Designing a nanobody against the ribosomal silencing factor RsfS

The starting design is a 122-residue nanobody (VHH) directed at RsfS from Alphaproteobacteria. All structures and binding outcomes here are computed from models, not measured.

Target sequence: MHRLVMTSLDDDQAVEAVSIPLAGKSSIADYMVIASGRSTRQVASMATKLAEKIKAECGCIVRIEGLPAADWVLLDAGDIIIHLFRPEVRSFYNLERMWQFGEAPAASAATPQA

Starting nanobody: QVQLVESGGGSAQPGGSLRLSCAVSGSGFFVLAMGWFRQAPGKQRELVARIRRVGGKTNYADSVKGRFTISRDNGWNTVYLQSNSLKPEDSAVYYCNVGVLSLDDLLLYDYWGQGTQVTVSS

In silico complex, binder last:
């Protein structure tokens, strides 16, 4: 699934697609993927195409939030959480800095080890 | 704000059953996963069962497989643990856990109930 996600975003010319492994940071998912589209139309198109590919290849129905506005779109694919942004919205949330350089507050780290 | 209300704990005889419930309420978040953990005196908190919203994938601790069943309502507002064939070793404080994405900062958080005691007579 992870390779499918990254390939789909690359094919759709996503801007600055990054993948953040969540091992040691959160047990809710395995990866957080963050990418930008140049317009709300591109963000919506990337989200829709990705959900269709995941359904076709993996048999999973992805939960999508943030349509039709598409300033930010969440795709919950279970093991992978995907955020698609307009660039200005991405800069505001700054998720990759929060996950790559600092641990979130104790609430994010409070998950007991399974 | 996420609010969790646990119920269904108490005492049981060996071989008996209990059904735990946890109601999740509030706004400003998306539920991604729900589950149950437990902690016996002198031991570390351990996973009992977890269910993911997307795909409905379940994980169980080996010690409860075949005896406990996790489920939820259609709206993902309540998670249940049907605990069958109870043993004295199942005695612990059981904690509801909810994994969310917060709409305020788009970070992932785990929220915990206050815990409910399950006691199985020896």
């Amino acid at each position: 699934m992870h390779r499918l996600v990254m390939t789909s975003l690359d094919d759709d010319q996503a801007v600055e697609a990054v993948s953040i492994p969540l091992a040691g940071k959160s047990s809710i998912a395995d990866y957080m993927v963050i990418a930008s589209g140049r317009s709300t139309r591109q963000v919506a198109s990337m989200a829709t195409k990705l959900a269709e590919k995941i359904k076709a290849e993996c048999g999973c129905i992805v939960r999508i939030e943030g349509l039709p506005a598409a300033d930010w779109v969440l795709l919950d694919a279970g093991d992978i959480i995907i955020h698609l942004f307009r660039p200005e919205v991405r800069s505001f949330y700054n998720l990759e800095r929060m996950w790559q350089f600092g641990e979130a507050p104790a609430a994010s780290a409070a998950t007991p080890q399974a | 704000q996420v609010q969790l209300v646990e119920s269904g704990g108490g005492s049981a005889q060996p071989g008996g059953s209990l059904r735990l419930s946890c109601a999740v309420s509030g706004s400003g978040f998306f539920v991604l996963a729900m589950g149950w953990f437990r902690q016996a005196p002198g031991k570390q908190r351990e996973l009992v069962a977890r269910i993911r919203r997307v795909g409905g994938k379940t994980n169980y601790a080996d010690s409860v497989k075949g005896r406990f069943t996790i489920s939820r309502d259609n709206g993902w507002n309540t998670v249940y643990l049907q605990s069958n064939s109870l043993k004295p070793e199942d005695s612990a404080v059981y904690y509801c856990n909810v994994g969310v994405l917060s709409l305020d900062d788009l970070l992932l958080y785990d929220y915990w109930g206050q815990g409910t005691q399950v006691t199985v007579s020896s």

Numbering is sequential along each chain and follows no antibody scheme. In the binder's CDR1 loop, Phe30 lies against the target's Glu65, Trp72 and Leu74, and Leu32 against Ile28, Asp76 and Ile81. In CDR2, Arg50 hydrogen-bonds to the target's Ser27, Arg52 forms a salt bridge with Asp79, and Val54 rests on residues 76 to 78. CDR3 spreads leucines 103, 106, 107 and 108 over a largely hydrophobic target surface that includes Trp72, Phe85, Tyr93 and Trp99.

Each step makes substitutions in the binder and is compared with the parent sequence, the best design up to that point.

If arginine 50 to leucine were adopted, would it be worth keeping for binding purposes?

Result: No, predicted binding declines sharply. Arg50 hydrogen-bonds to the target's Ser27, which a leucine side chain cannot do. That loss may matter, though the variant yields no reliable pose to inspect.

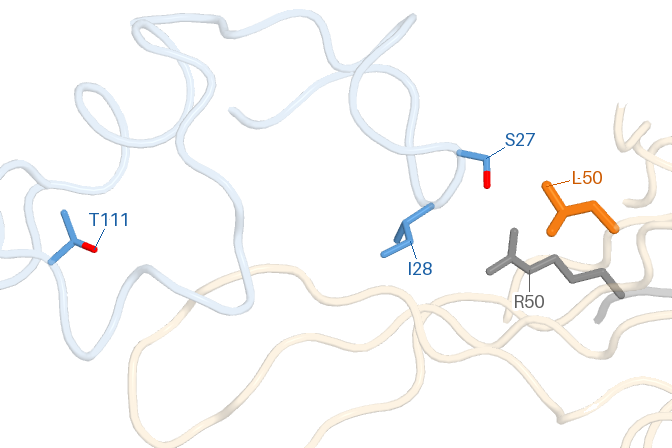
Arginine 50 to leucine near the target's Ser27 and Ile28, with the old side chain gray, the new one orange and target residues blue. Dashes in these pictures mark polar contacts in a single prediction; the text follows the consensus of the predictions, so the two can differ.

Is binding lower or higher after valine 54 to lysine together with leucine 107 to tryptophan?

Result: Much lower, by prediction. Val54 fits against the target's Asp76, Ala77 and Gly78, and Leu107 against Met98 and Trp99. Both replacements are larger and might crowd these sites, but the complex cannot be modelled with confidence, and neither can be singled out.

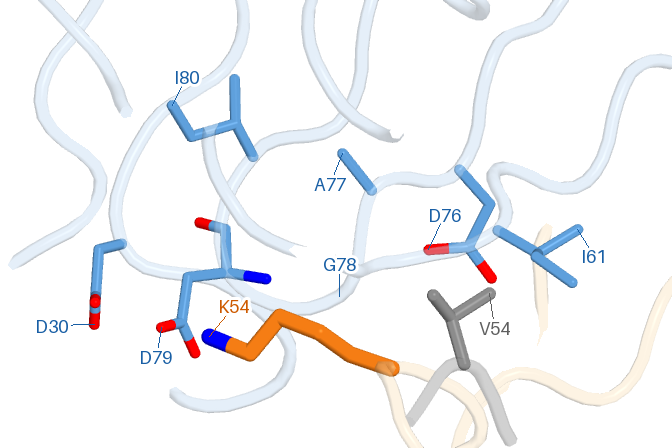
Valine 54 to lysine near the target's Asp76, Ala77 and Gly78.

What is the effect on binding of aspartate 104 to tyrosine with aspartate 105 to isoleucine?

Result: Unfavourable: modelled binding suffers. Both aspartates only graze the target's Tyr93. Ile105 now lies against it, while Tyr104 finds no lasting contact. The binder also shifts, meeting the target's Gly24, Lys25 and Ser27, but its Phe30 leaves Glu65 and Leu74, and its Leu32 leaves Ile28. These CDR1 losses may outweigh the gains.

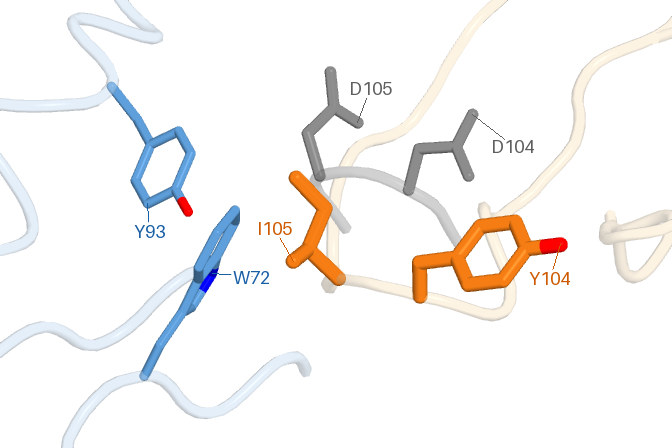
Aspartate 104 to tyrosine and aspartate 105 to isoleucine, with the target's Trp72 and Tyr93.

In what direction, if any, would aspartate 104 to serine with tyrosine 109 to arginine move binding?

Result: Upward, in the prediction, and both enter the parent sequence. Ser104 brushes the target's Tyr93 as the aspartate did, and Arg109, like the tyrosine, only skims Ile28. The contacts do not explain the gain. The pair makes the binder more positive, which might suit the target's acidic residues.

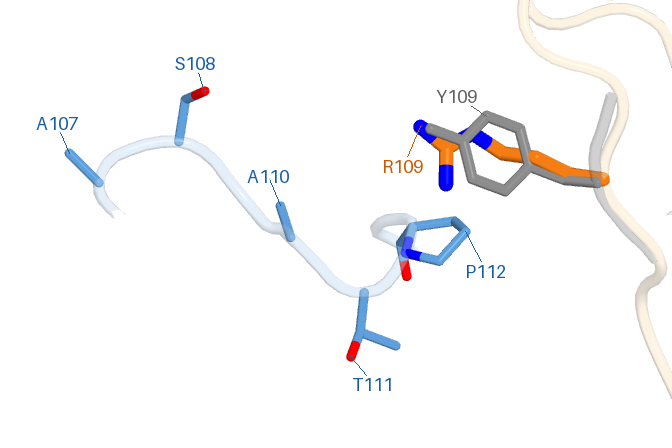
Tyrosine 109 to arginine near the target's Ala107, Ser108 and Ala110.

Does leucine 103 to phenylalanine raise binding?

Result: It doesn't; it lowers predicted binding greatly. In this parent, Leu103 makes only slight contact with the target's Trp72, and Phe103 holds no stable contact at all. Aromatic rings can pair well, but this pose apparently does not bring them together.

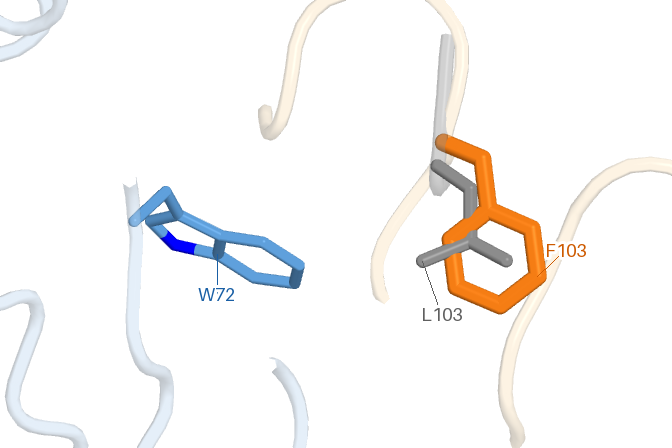
Leucine 103 to phenylalanine, with the target's Trp72.

Does binding get worse or better with valine 31 to tryptophan plus leucine 107 to methionine?

Result: Far worse, the model suggests. Val31 hardly reaches the target's Arg63, whereas Trp31 makes a backbone hydrogen bond to it. However, Met107 gives up the leucine's contact with the target's Met98. The binder moves, bringing its Arg53 against Arg63 and breaking the bond from its Arg50 to the Ser27 backbone. Either substitution could be responsible.

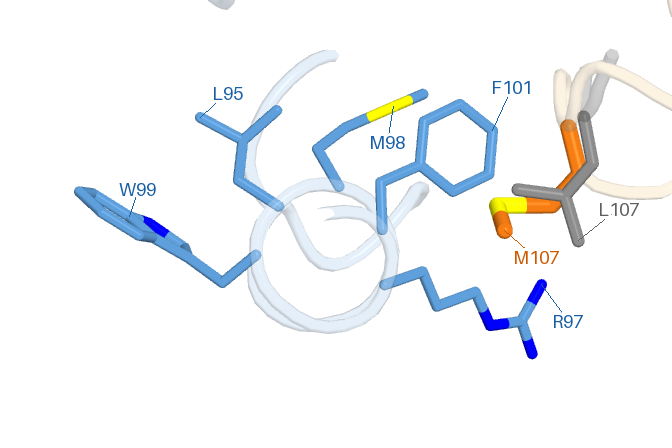
Leucine 107 to methionine near the target's Leu95, Met98 and Trp99.

Would phenylalanine 30 to tyrosine with glycine 99 to serine be worth keeping?

Result: Yes, predicted binding improves, and both join the parent sequence. Tyr30 keeps the ring's contacts with the target's Glu65 and Leu74, adds Arg63 and hydrogen-bonds to Asp76. Ser99, like the glycine, scarcely meets the target's Ile28.

The binder settles differently. Its Arg52 trades a salt bridge with the target's Asp30 for one with Asp76, bonds to the Gly78 backbone and leans on Ile28. Its Leu32 loses Asp76, and its Arg50 loses a bond to the Ser27 backbone. The tyrosine hydroxyl is a plausible source of the gain, but it is not tested alone.

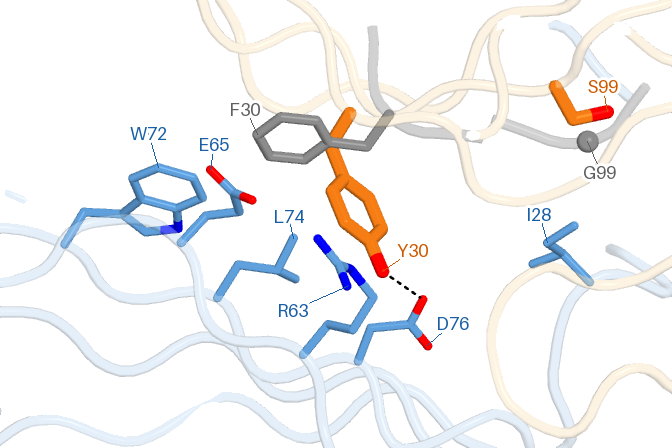
Phenylalanine 30 to tyrosine and glycine 99 to serine, with the target's Ile28, Arg63, Glu65, Leu74 and Asp76.

Is binding lower or higher after leucine 32 to aspartate and arginine 52 to isoleucine?

Result: Much lower in the prediction, with no trustworthy pose. Leu32 covers the target's Ile28 and Ile81, a nonpolar patch ill suited to a charge. Isoleucine cannot reproduce Arg52's salt bridge to Asp76 or its hydrogen bonds to the backbone of Ile28 and Gly78. Either change could be costly.

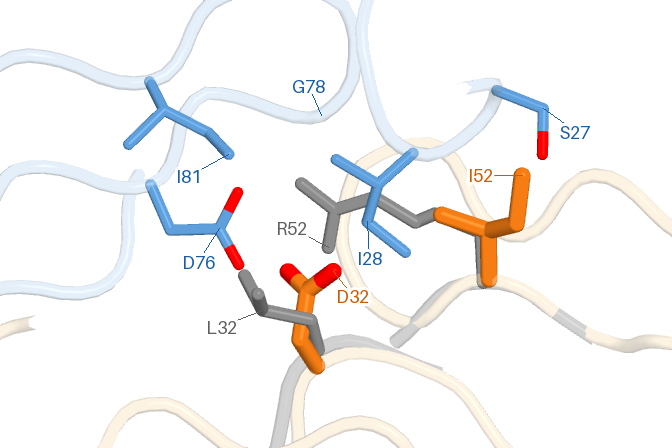
Leucine 32 to aspartate and arginine 52 to isoleucine, with the target's Ile28, Asp76, Gly78 and Ile81.

How does leucine 103 to phenylalanine affect binding in the present parent?

Result: Favourably: computed binding improves, and Phe103 is carried forward. Leu103 now rests against the target's Trp72. The ring keeps that contact and reaches Glu65, although the binder's Leu101 loses the target's His83. The same substitution scored poorly before Tyr30 and Ser99 arrived, so their altered pose probably places this position where a ring fits.

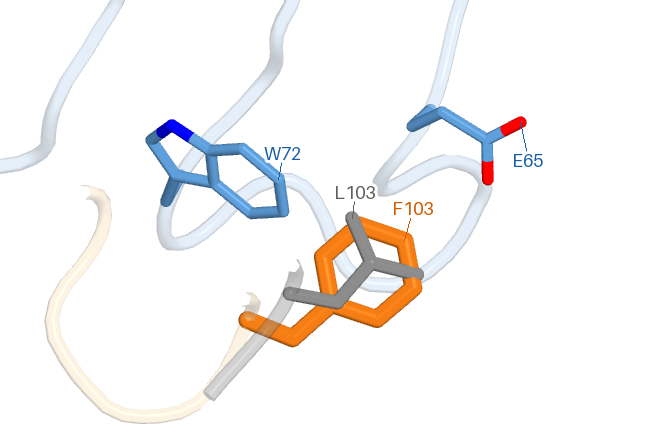
Leucine 103 to phenylalanine, with the target's Glu65 and Trp72.

Which way, if any, would serine 99 to isoleucine move binding?

Result: Neither way; predicted binding stays about level, and serine remains. Isoleucine turns a glancing touch on the target's Ile28 into real contact. The binder's Leu32 and Arg52 already cover that residue, so more may add little.

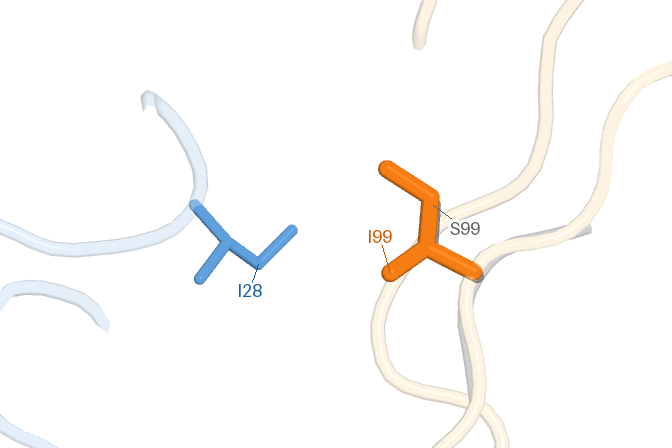
Serine 99 to isoleucine, with the target's Ile28.

Does arginine 53 to lysine with leucine 106 to threonine raise binding?

Result: It doesn't; modelled binding falls steeply. Lys53 loses the arginine's packing against the target's Arg63 while keeping a like charge near it. Thr106 retains the target's Trp72, Phe85 and Tyr93 but loses Leu95, and a small polar side chain probably fills this hydrophobic pocket poorly. New contacts from the binder's Leu101 to His83 and Leu108 to Met32 do not compensate, and the two substitutions cannot be separated.

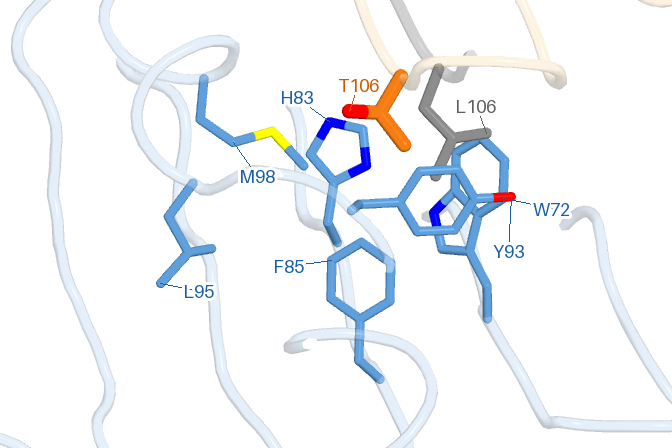
Leucine 106 to threonine among the target's Trp72, Phe85, Tyr93 and Leu95.

Is binding worse or better with leucine 106 to methionine and leucine 107 to tyrosine?

Result: Much worse, according to the model. Of the leucine's pocket, Met106 keeps only the target's Trp72. Tyr107 exchanges the target's Ala107 for Met98 and Pro105, and on the target's Ile28 the binder's Leu108 gains contact as Arg52 loses it. The poorly filled pocket is a likely cause, though the tyrosine may contribute.

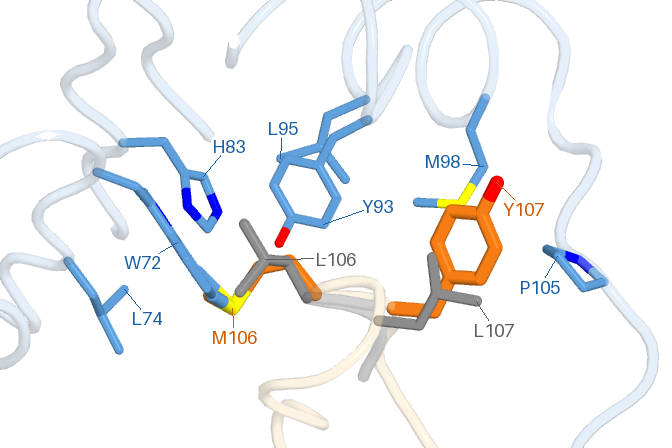
Leucine 106 to methionine and leucine 107 to tyrosine, with the target's Trp72, Tyr93, Leu95, Met98 and Pro105.

If tyrosine 30 to arginine were adopted, would it be worth keeping?

Result: No, predicted binding drops heavily, and no dependable pose emerges. Tyr30 spans the target's Arg63, Glu65, Leu74 and Asp76. Arginine could in principle pair with the acids, but it lacks the ring that covers Leu74 and may be repelled by Arg63.

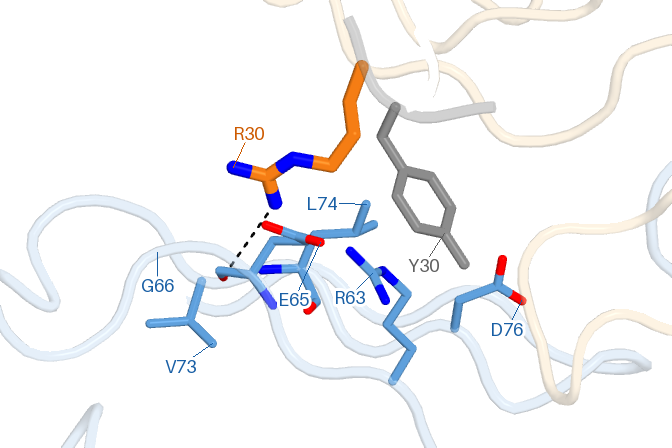
Tyrosine 30 to arginine near the target's Arg63, Glu65, Leu74 and Asp76.

Is binding lower or higher after leucine 32 to tryptophan?

Result: Far lower, as computed. Tryptophan keeps the leucine's contact with the target's Ile28 and adds Ser27, but the binder's Arg52 loses its hold on Ile28. The bulky ring seems to intrude on a useful neighbour.

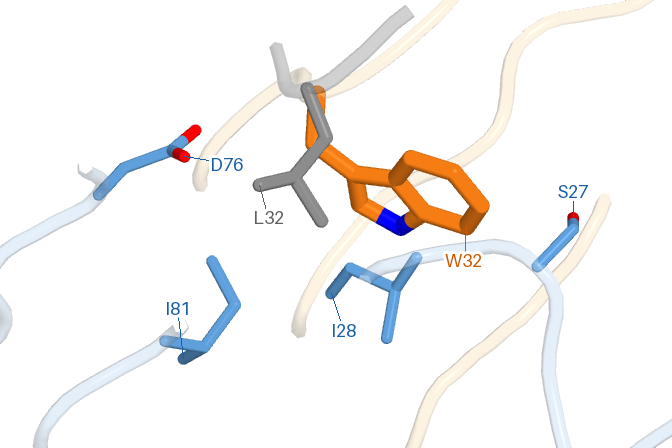
Leucine 32 to tryptophan near the target's Ser27, Ile28, Asp76 and Ile81.

What effect does phenylalanine 103 to tyrosine have on binding?

Result: Neutral: predicted binding is essentially unaltered, and phenylalanine stays. Tyr103 keeps the target's Trp72 but loses Glu65, while the binder's Leu101 gains His83 and its Leu108 gains Met32. A ring against Trp72 appears to be what counts in this pose.

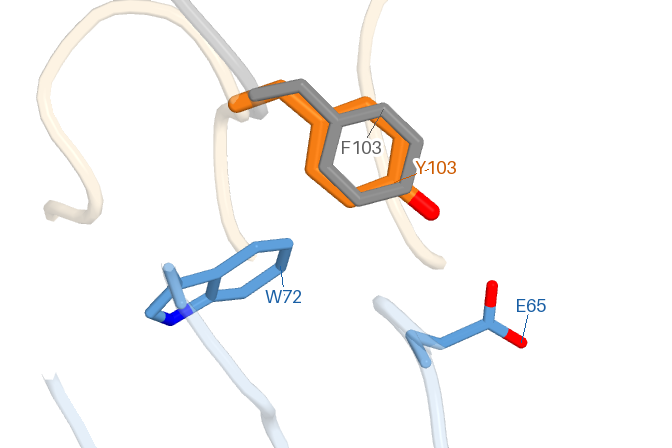
Phenylalanine 103 to tyrosine, with the target's Glu65 and Trp72.

In what direction would tyrosine 30 to aspartate with arginine 109 to tyrosine move binding?

Result: Steeply downward in the prediction, with no credible pose. Aspartate removes the ring and its hydrogen bond, and would set a negative charge near the target's Glu65 and Asp76. Restoring Tyr109 replaces an arginine that touches the target's Ala107. Position 30 is the likelier cause, given the arginine result there, but this is not isolated.

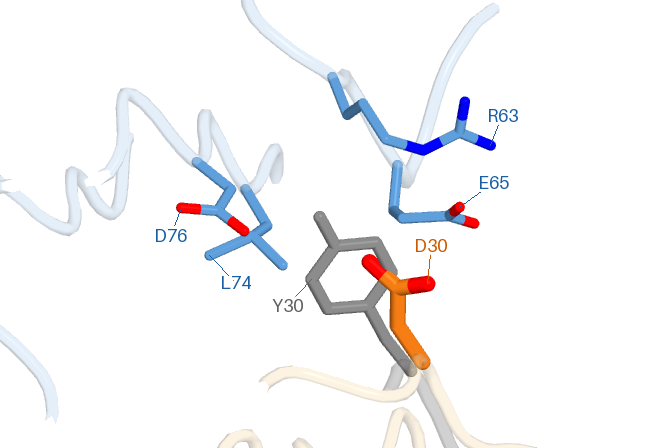
Tyrosine 30 to aspartate near the target's Arg63, Glu65, Leu74 and Asp76.

The best design overall carries Tyr30, Ser99, Phe103, Ser104 and Arg109. It is predicted to bind far better than the start, with a confidently modelled interface.

Final nanobody: QVQLVESGGGSAQPGGSLRLSCAVSGSGFYVLAMGWFRQAPGKQRELVARIRRVGGKTNYADSVKGRFTISRDNGWNTVYLQSNSLKPEDSAVYYCNVSVLSFSDLLLRDYWGQGTQVTVSS

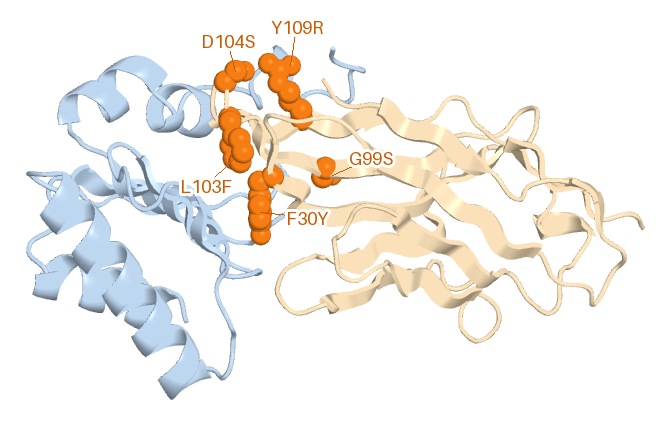
The final complex, with the target pale blue, the binder pale orange and side chains that differ from the start as orange spheres.

Against RsfS, the predictions favor a polar network around the target's Asp76 beside a hydrophobic grip around its Trp72. The network uses tyrosine at binder position 30 and arginine at 52, supported by Arg50 on the target's Ser27, a compact Leu32 on Ile28 and Val54 on residues 76 to 78. The grip uses leucine at 106 in the pocket of Trp72, Phe85, Tyr93 and Leu95, with Leu101 alongside and Leu108 on Trp99. Phenylalanine or tyrosine suits position 103, but phenylalanine helps only once Tyr30 and Ser99 are present. Ser104 and Arg109 are favored as a pair, and position 99 accepts serine or isoleucine.

The predictions disfavor charge at binder position 30, bulk at 32 and leucine at 50. Replacements at 52, 53, 54, 106 and 107 also fare badly, though only tested in pairs. Extra contacts do not appear to be enough by themselves, especially when they disturb these anchors.